Client: My target is the bacterial nucleoside diphosphate kinase regulator: MNARSIIVTEKDLGRLSALLRAQGEASGLDQEHLHDLQGELKRAVVVDAEDVPAGVVTMHSRVRVQDVATGESWTYTLVFPHDADIASGRLSVLAPLGTALLGYREGDEIEWRMPGGVRRVRILEVTRDVPGAKSTQATTAASEPAGSTEPSLPA

The starting nanobody is: QVKLQESGGGLVQPGGSLRLSCASSVPISSFLFMGWYRQAPGKQRELVAGITSDGLIVYADSVKGRFTISRDDAKNTVFLQMNSLTTEDTAVYYCNALRYVRKEKYDYWGQGTQVTVSS

Modelled complex:
């Protein structure tokens, strides 16, 4: 298998394609991660919603992530931009962390680009509102993390 | 074979309105995305507005609040209502549709309709 083949539903492919097409005209956002997402969408595996594998990050997944270096963790729900509200934990799929998470699985490590450099982030747990998609939960070590700096749209 | 036909362009004074139509030879429910692009002389083609099969709508910042995209699945037609037009809206407007069939992406384009806003 070659590098990333993200998994998306047909509906989400349409929505993401529309959003990325609109972003090309609205300059001023960090374009590199959006360009990467466009490439990933061209190679995406398109499935029905009920065929998305357990543990794979897709739209509206609740994702717990951990900074590999510090052990600090956060929980986000991956959403479309119009529903984004980082204070409520709703992370835009078009933000750098959102684009980096899409299509990865529990246990994967990804790179998150920030103004201060690149952080390595591990995906600890992925939960979705898909009937019958629950997996057996592992014991969590701590209560909800208190993140000092929340992810935001790139500066 | 998919064909897209634009209509409704023309000459209009600043502040005026036009309504563009894009008729499809196939059901528009089969497209993941339909949109309007425009291209002024010497400029790159740019997205103006788009609508997905499930009703997500996007607009370019330059047209928000002035333009409205809509669809009528029964008529296989997408519309662009353009209000408060300025000379900067002068361009050829193209209808576009995206379909995904058997893991292949297909973009379809109309031939374009001229919109001229002159003062």
């Amino acid at each position: 298998m070659n590098a990333r083949s993200i998994i998306v539903t047909e509906k989400d492919l349409g929505r993401l394609s529309a959003l990325l097409r609109a972003q090309g005209e609205a300059s001023g956002l960090d374009q590199e991660h959006l360009h990467d997402l466009q490439g990933e969408l061209k190679r995406a595996v398109v499935v029905d919603a009920e065929d998305v594998p357990a543990g794979v990050v897709t739209m509206h997944s609740r994702v717990r992530v951990q900074d590999v270096a510090t052990g600090e963790s956060w929980t986000y729900t991956l959403v479309f931009p119009h529903d984004a509200d980082i204070a409520s934990g709703r992370l835009s799929v078009l933000a750098p962390l959102g684009t980096a998470l899409l299509g990865y699985r529990e246990g994967d490590e990804i790179e998150w680009r920030m103004p201060g450099g690149v952080r390595r982030v591990r995906i600890l747990e992925v939960t979705r509102d898909v009937p019958g998609a629950k997996s057996t939960q592992a014991t969590t070590a701590a209560s909800e993390p208190a993140g000092s700096t929340e992810p935001s749209l790139p500066a | 074979q998919v064909k897209l036909q634009e209509s409704g362009g023309g000459l209009v004074q600043p502040g005026g309105s036009l309504r563009l139509s894009c008729a499809s030879s196939v059901p528009i429910s089969s497209f993941l995305f339909m949109g309007w692009y425009r291209q002024a002389p010497g400029k790159q083609r740019e997205l103006v507005a788009g609508i997905t099969s499930d009703g997500l709508i996007v607009y370019a910042d330059s047209v928000k609040g002035r333009f409205t995209i809509s669809r009528d699945d029964a008529k296989n037609t997408v519309f662009l209502q353009m209000n408060s037009l300025t000379t900067e809206d002068t361009a050829v407007y193209y209808c576009n549709a995206l379909r995904y069939v058997r893991k292949e992406k297909y973009d379809y384009w109309g031939q374009g309709t001229q919109v001229t806003v002159s003062s």

How does it sit?

Consultant: Every structure and outcome here is computed, with nothing measured in a laboratory. Numbering is sequential along each chain, and residues are the nanobody's unless I call them the target's.

The nanobody lies along a target helix. In CDR1, Leu32 and Phe33 cover target Glu10, Leu13, Gly14, Ala18 and Arg21. In CDR2, Thr52, Asp54 and Leu56 surround target Arg15. In CDR3, Asn96 and Asp107 engage target Arg21, while Tyr100 rests against target Leu13 and Val46.

Client: What does Leu56Met do?

Consultant: The modelled interface improves greatly, making this the best design so far. Methionine touches target Arg15 and Leu19 as leucine did, and Lys105 now reaches target Leu13. A flexible, unbranched chain may fit this patch better.

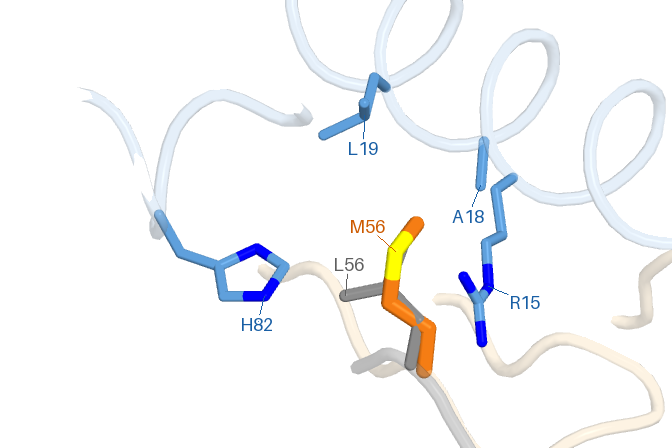
Leu56Met beside target Arg15 and Leu19, with the old side chain gray, the new one orange and target residues blue. In every panel, a dashed line is a polar contact in that particular model; the text follows the consensus of the predictions, so the two can differ.

Client: And Asp54Asn?

Consultant: This variant is predicted to bind far more weakly. Aspartate touched target Lys11 and formed a salt bridge with target Arg15; with asparagine, no reliable pose emerges. Their shapes are similar, so the negative charge probably matters.

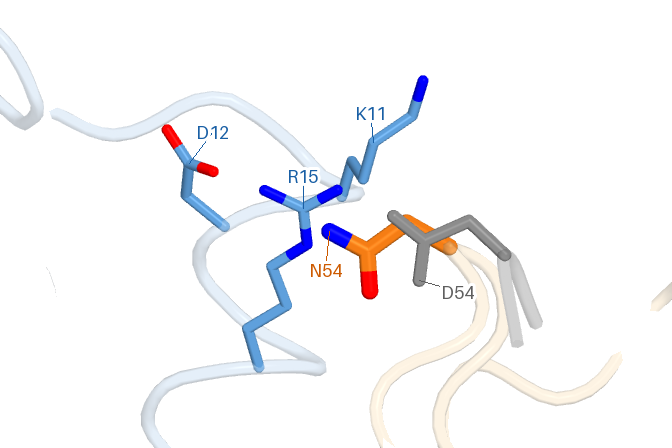
Asp54Asn laid onto the earlier pose, near target Lys11 and Arg15.

Client: What about Asn96Tyr with Tyr100Asn?

Consultant: The modelled interface deteriorates. Tyr96 keeps the hydrogen bond to target Arg21, while Asn100 gains one to target Glu10 but leaves target Leu13. Lost hydrophobic cover could be responsible, though neither substitution is isolated.

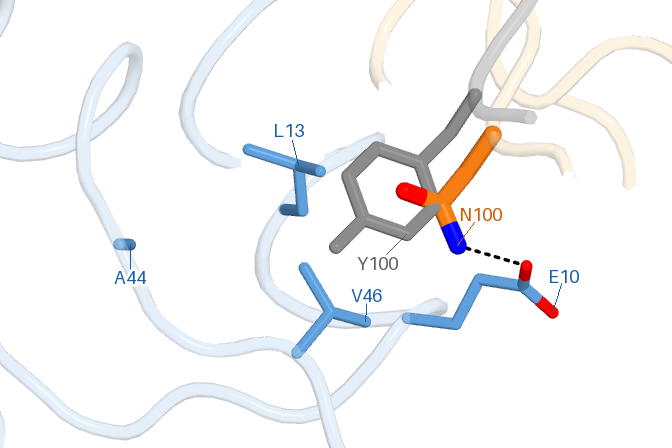
Tyr100Asn near target Glu10, Leu13 and Val46.

Client: Leu32Tyr and Tyr100Trp?

Consultant: Predicted binding weakens. Tyr32 keeps leucine's partners, but Trp100 loses target Leu13 while retaining target Val46. A bigger ring need not cover more of a hydrophobic patch.

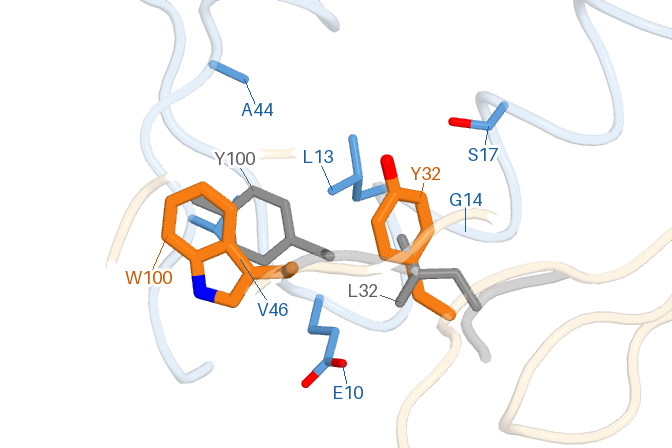
Leu32Tyr and Tyr100Trp around target Glu10, Leu13 and Val46.

Client: Met56Trp with Leu98Trp?

Consultant: The modelled interface deteriorates sharply. Met56 lay against target Arg15 and Leu19, and Leu98 in CDR3 against target Arg21. The variant cannot be placed reliably, perhaps because two bulky rings crowd the helix.

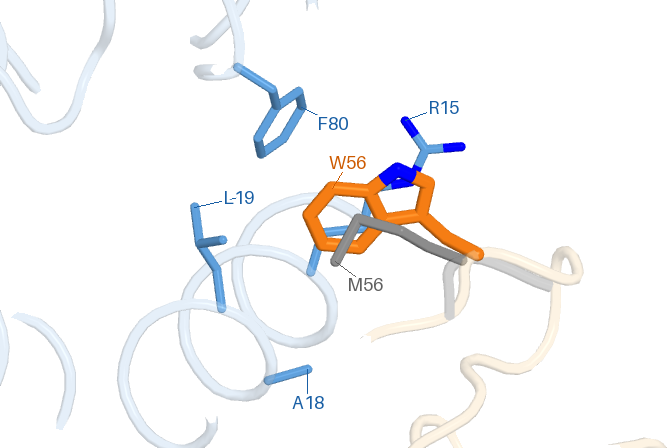
Met56Trp with target Arg15, Leu19 and Phe80.

Client: How do Met56Ile and Asn96Thr fare?

Consultant: Much weaker binding is predicted. Ile56 keeps target Arg15 but loses target Leu19, and Thr96 gives up the hydrogen bond to target Arg21. Both shorter, branched side chains may lack the reach.

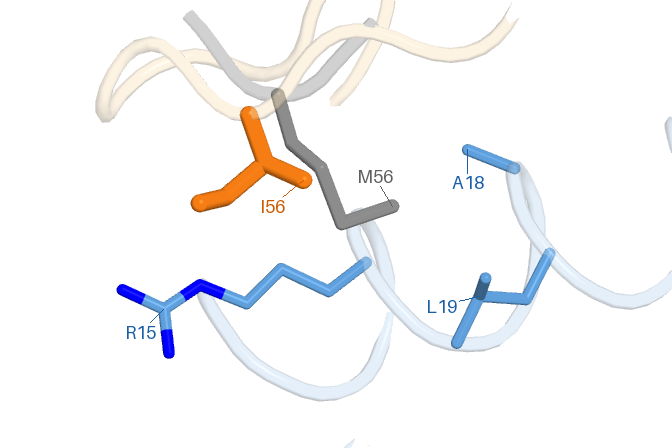
Met56Ile beside target Arg15, Ala18 and Leu19.

Client: Tyr100Ser with Lys105Gln?

Consultant: The modelled interface improves, and both substitutions join Met56 in the best design so far. Ser100 only grazes the target, giving up tyrosine's packing. Gln105 keeps lysine's contacts with target Leu13 and Lys42 and adds hydrogen bonds to the backbone of target Leu41 and Lys42. Those bonds, and removing a positive charge beside a lysine, may outweigh the loss.

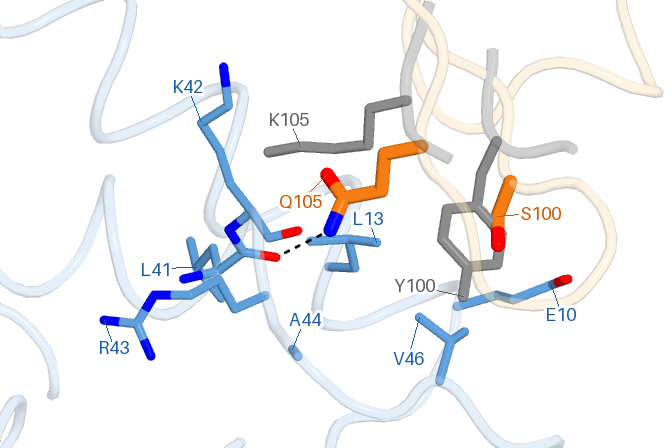
Lys105Gln and Tyr100Ser near target Leu13, Leu41, Lys42 and Val46.

Client: What follows from Gln105Tyr?

Consultant: It is predicted to bind more weakly. Tyrosine reaches target Val46 and bonds to the backbone of target Ala44, but loses glutamine's backbone bonds. An amide seems better suited to this helix end.

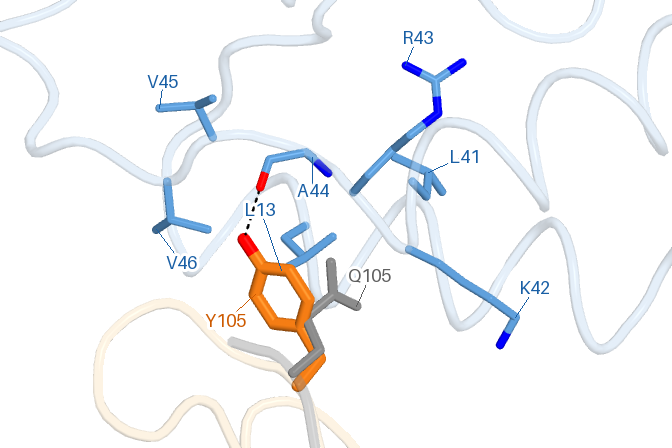
Gln105Tyr among target Leu41, Lys42, Ala44 and Val46.

Client: Leu32Val and Asn96Asp?

Consultant: The modelled interface is about as good as before, so neither is kept. Val32 adds contact with target Gly14, and Asp96 turns the hydrogen bond with target Arg21 into a salt bridge. The contacts don't explain why this brings no gain.

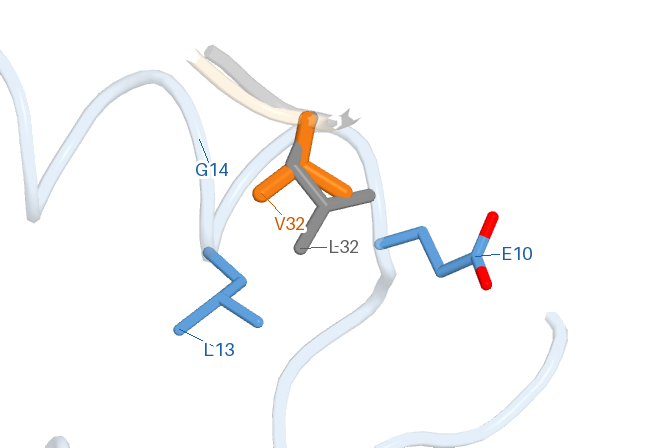
Leu32Val beside target Glu10, Leu13 and Gly14.

Client: Thr52Arg with Asp54Glu?

Consultant: Predicted binding is weaker, and the pose changes. Both positions leave target Arg15: Arg52 meets target Met114 and the backbone just beyond it, and Glu54 meets target Arg119. An arginine facing target Arg15 might disfavor the original pose through repulsion.

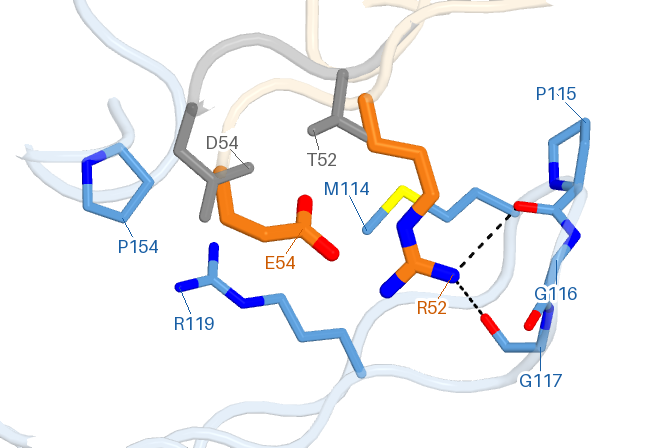
Thr52Arg and Asp54Glu near target Met114 and Arg119, with the old binder laid onto the new pose.

Client: And Thr52Asn with Tyr59Leu?

Consultant: The modelled interface deteriorates markedly. Threonine sat against target Arg15, whereas asparagine only brushes it and target Gly14. Position 59 in CDR2 has no consistent target contact with either side chain, so any effect there is probably indirect.

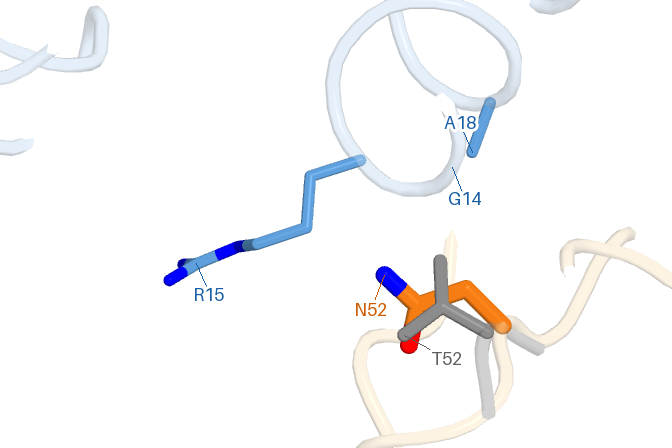
Thr52Asn near target Gly14, Arg15 and Ala18.

Client: Leu32Met and Met56Val?

Consultant: The pair is predicted to bind more weakly. Met32 keeps leucine's contacts, but Val56 loses target Leu19, and Gln105 loses target Lys42. Like isoleucine, valine may be too short at 56.

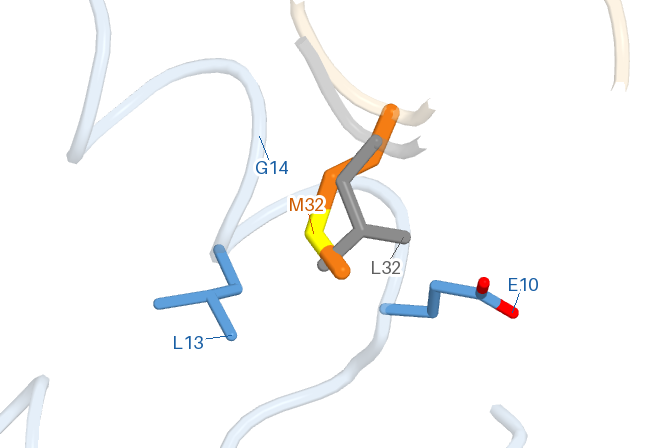
Leu32Met beside target Glu10 and Leu13.

Client: What about Leu98Ile with Asp107Met?

Consultant: The modelled interface deteriorates severely, leaving no dependable pose. Leu98 only skimmed target Ser17 and Arg21, whereas Asp107 formed a salt bridge with that arginine. Losing the charge is the likelier cause, though the substitutions come together.

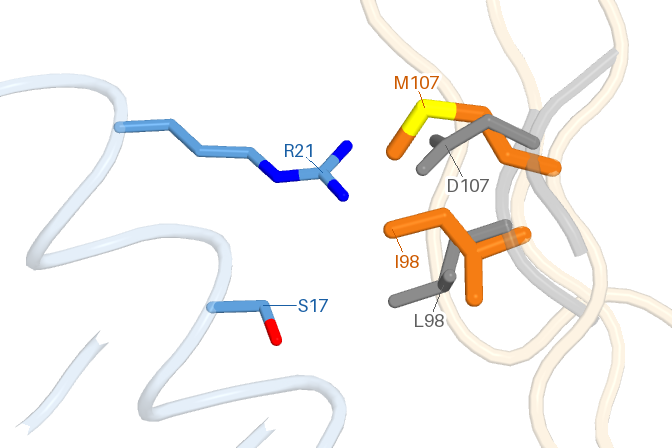
Leu98Ile and Asp107Met laid onto the earlier pose, near target Ser17 and Arg21.

Client: Met56Phe alone?

Consultant: Predicted binding is essentially unchanged, and methionine stays. Phenylalanine covers the same target Arg15 and Leu19, suggesting there is room for a ring.

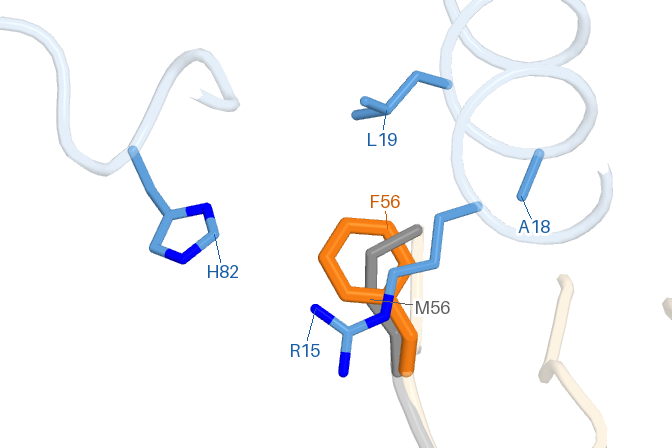
Met56Phe with target Arg15, Leu19 and His82.

Client: Met56Tyr with Lys103Arg?

Consultant: The modelled interface holds about level, so neither is adopted. Tyr56 also retains target Arg15 and Leu19. In CDR3, position 103 merely trades glancing contact with target Ala44 and Val46 for a light touch on target Val45.

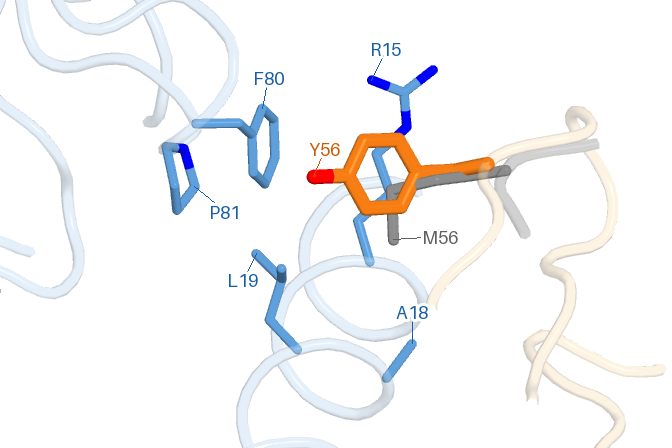
Met56Tyr near target Arg15, Leu19 and Phe80.

Client: Thr52Asn with Asp107Glu?

Consultant: This variant is predicted to bind much more weakly. Glu107 preserves the salt bridge to target Arg21, but Asn52 hardly reaches target Arg15, and Asp54 loses target Lys11. Both variants carrying Asn52 fare badly, which casts suspicion on it without isolating it.

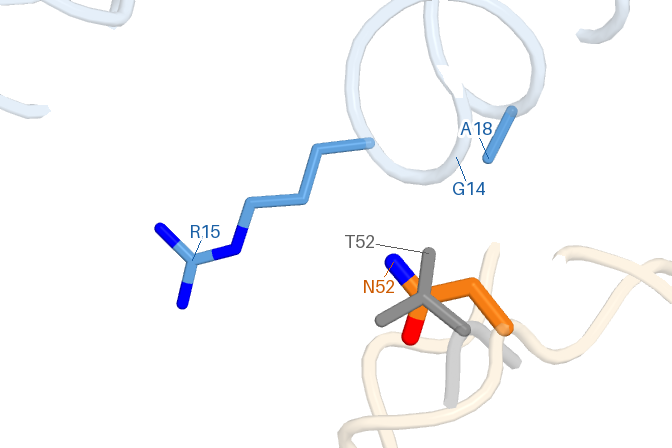
Thr52Asn beside target Gly14 and Arg15.

Client: Met56Trp again, with Leu98Gln?

Consultant: The modelled interface deteriorates. Trp56 adds target Phe80 to methionine's partners, and Gln98 hydrogen-bonds to target Ser17, which leucine only grazed. These added contacts leave the decline unexplained.

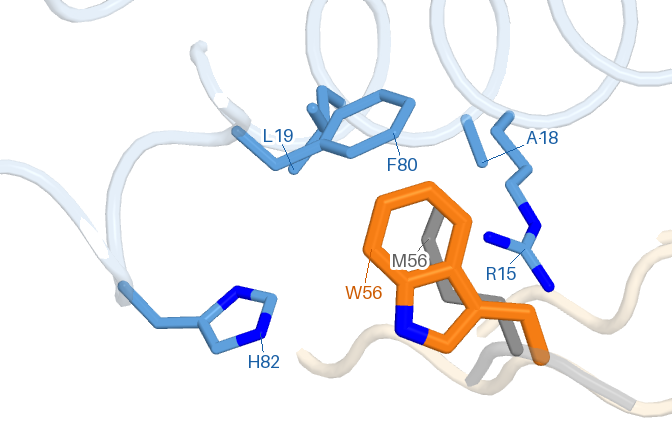
Met56Trp among target Arg15, Leu19, Phe80 and His82.

Client: Leu32Pro with Ser100Tyr?

Consultant: Tighter binding is predicted, and both are kept. Pro32 retains target Glu10 but releases target Leu13. The restored Tyr100 covers target Leu13 and Val46 and hydrogen-bonds to the latter's backbone, while Thr52 gains target Gly14. Proline may stiffen CDR1 as tyrosine fills the hydrophobic patch, but their shares cannot be separated.

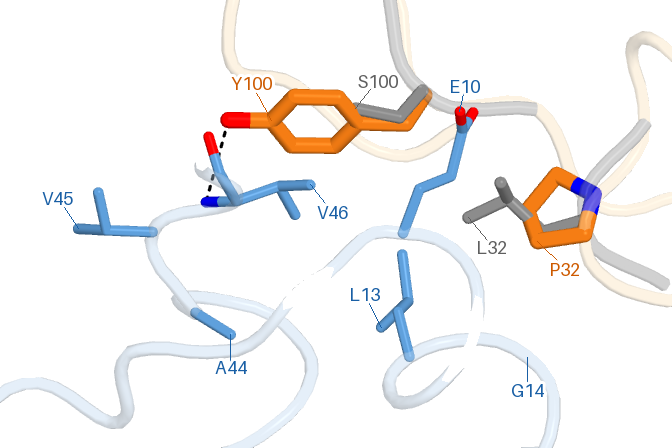
Ser100Tyr and Leu32Pro near target Glu10, Leu13 and Val46.

Client: Which design is best overall?

Consultant: That last variant, which carries Leu32Pro, Leu56Met and Lys105Gln and is predicted to bind far more tightly than the start: QVKLQESGGGLVQPGGSLRLSCASSVPISSFPFMGWYRQAPGKQRELVAGITSDGMIVYADSVKGRFTISRDDAKNTVFLQMNSLTTEDTAVYYCNALRYVRKEQYDYWGQGTQVTVSS

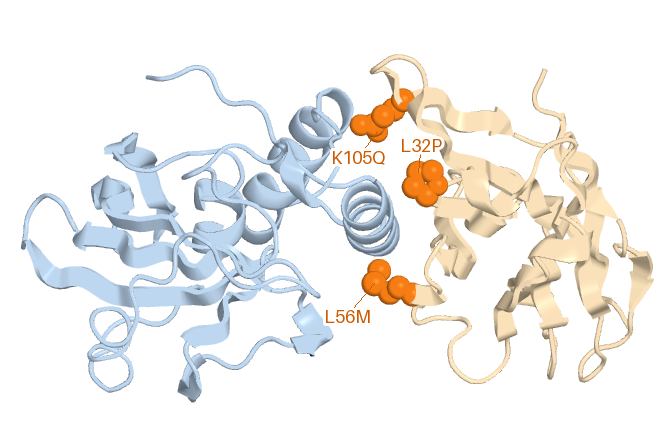
The final complex, with the target pale blue, the binder pale orange and side chains that differ from the start as orange spheres.

Client: What does this target want from a binder?

Consultant: The predictions favor acidic partners for two target arginines: Asp54 for target Arg15, and Asp107, supported by Asn96, for target Arg21. Along that helix, they favor threonine at 52 and a side chain at 56 that reaches target Leu19, with methionine ahead of leucine and about level with phenylalanine. Phe33, Leu47 and Val58 also pack here, though no variant tests them.

Nearby, they favor glutamine at 105 for the backbone of target Leu41 and Lys42, and tyrosine at 100, paired with Pro32, to cover target Leu13 and Val46.

They argue against neutralizing Asp54 or putting tyrosine at 105. With less certainty, since these substitutions come in pairs, they also discourage losing the acid at 107, asparagine or arginine at 52, short branched residues at 56 and replacing Leu98.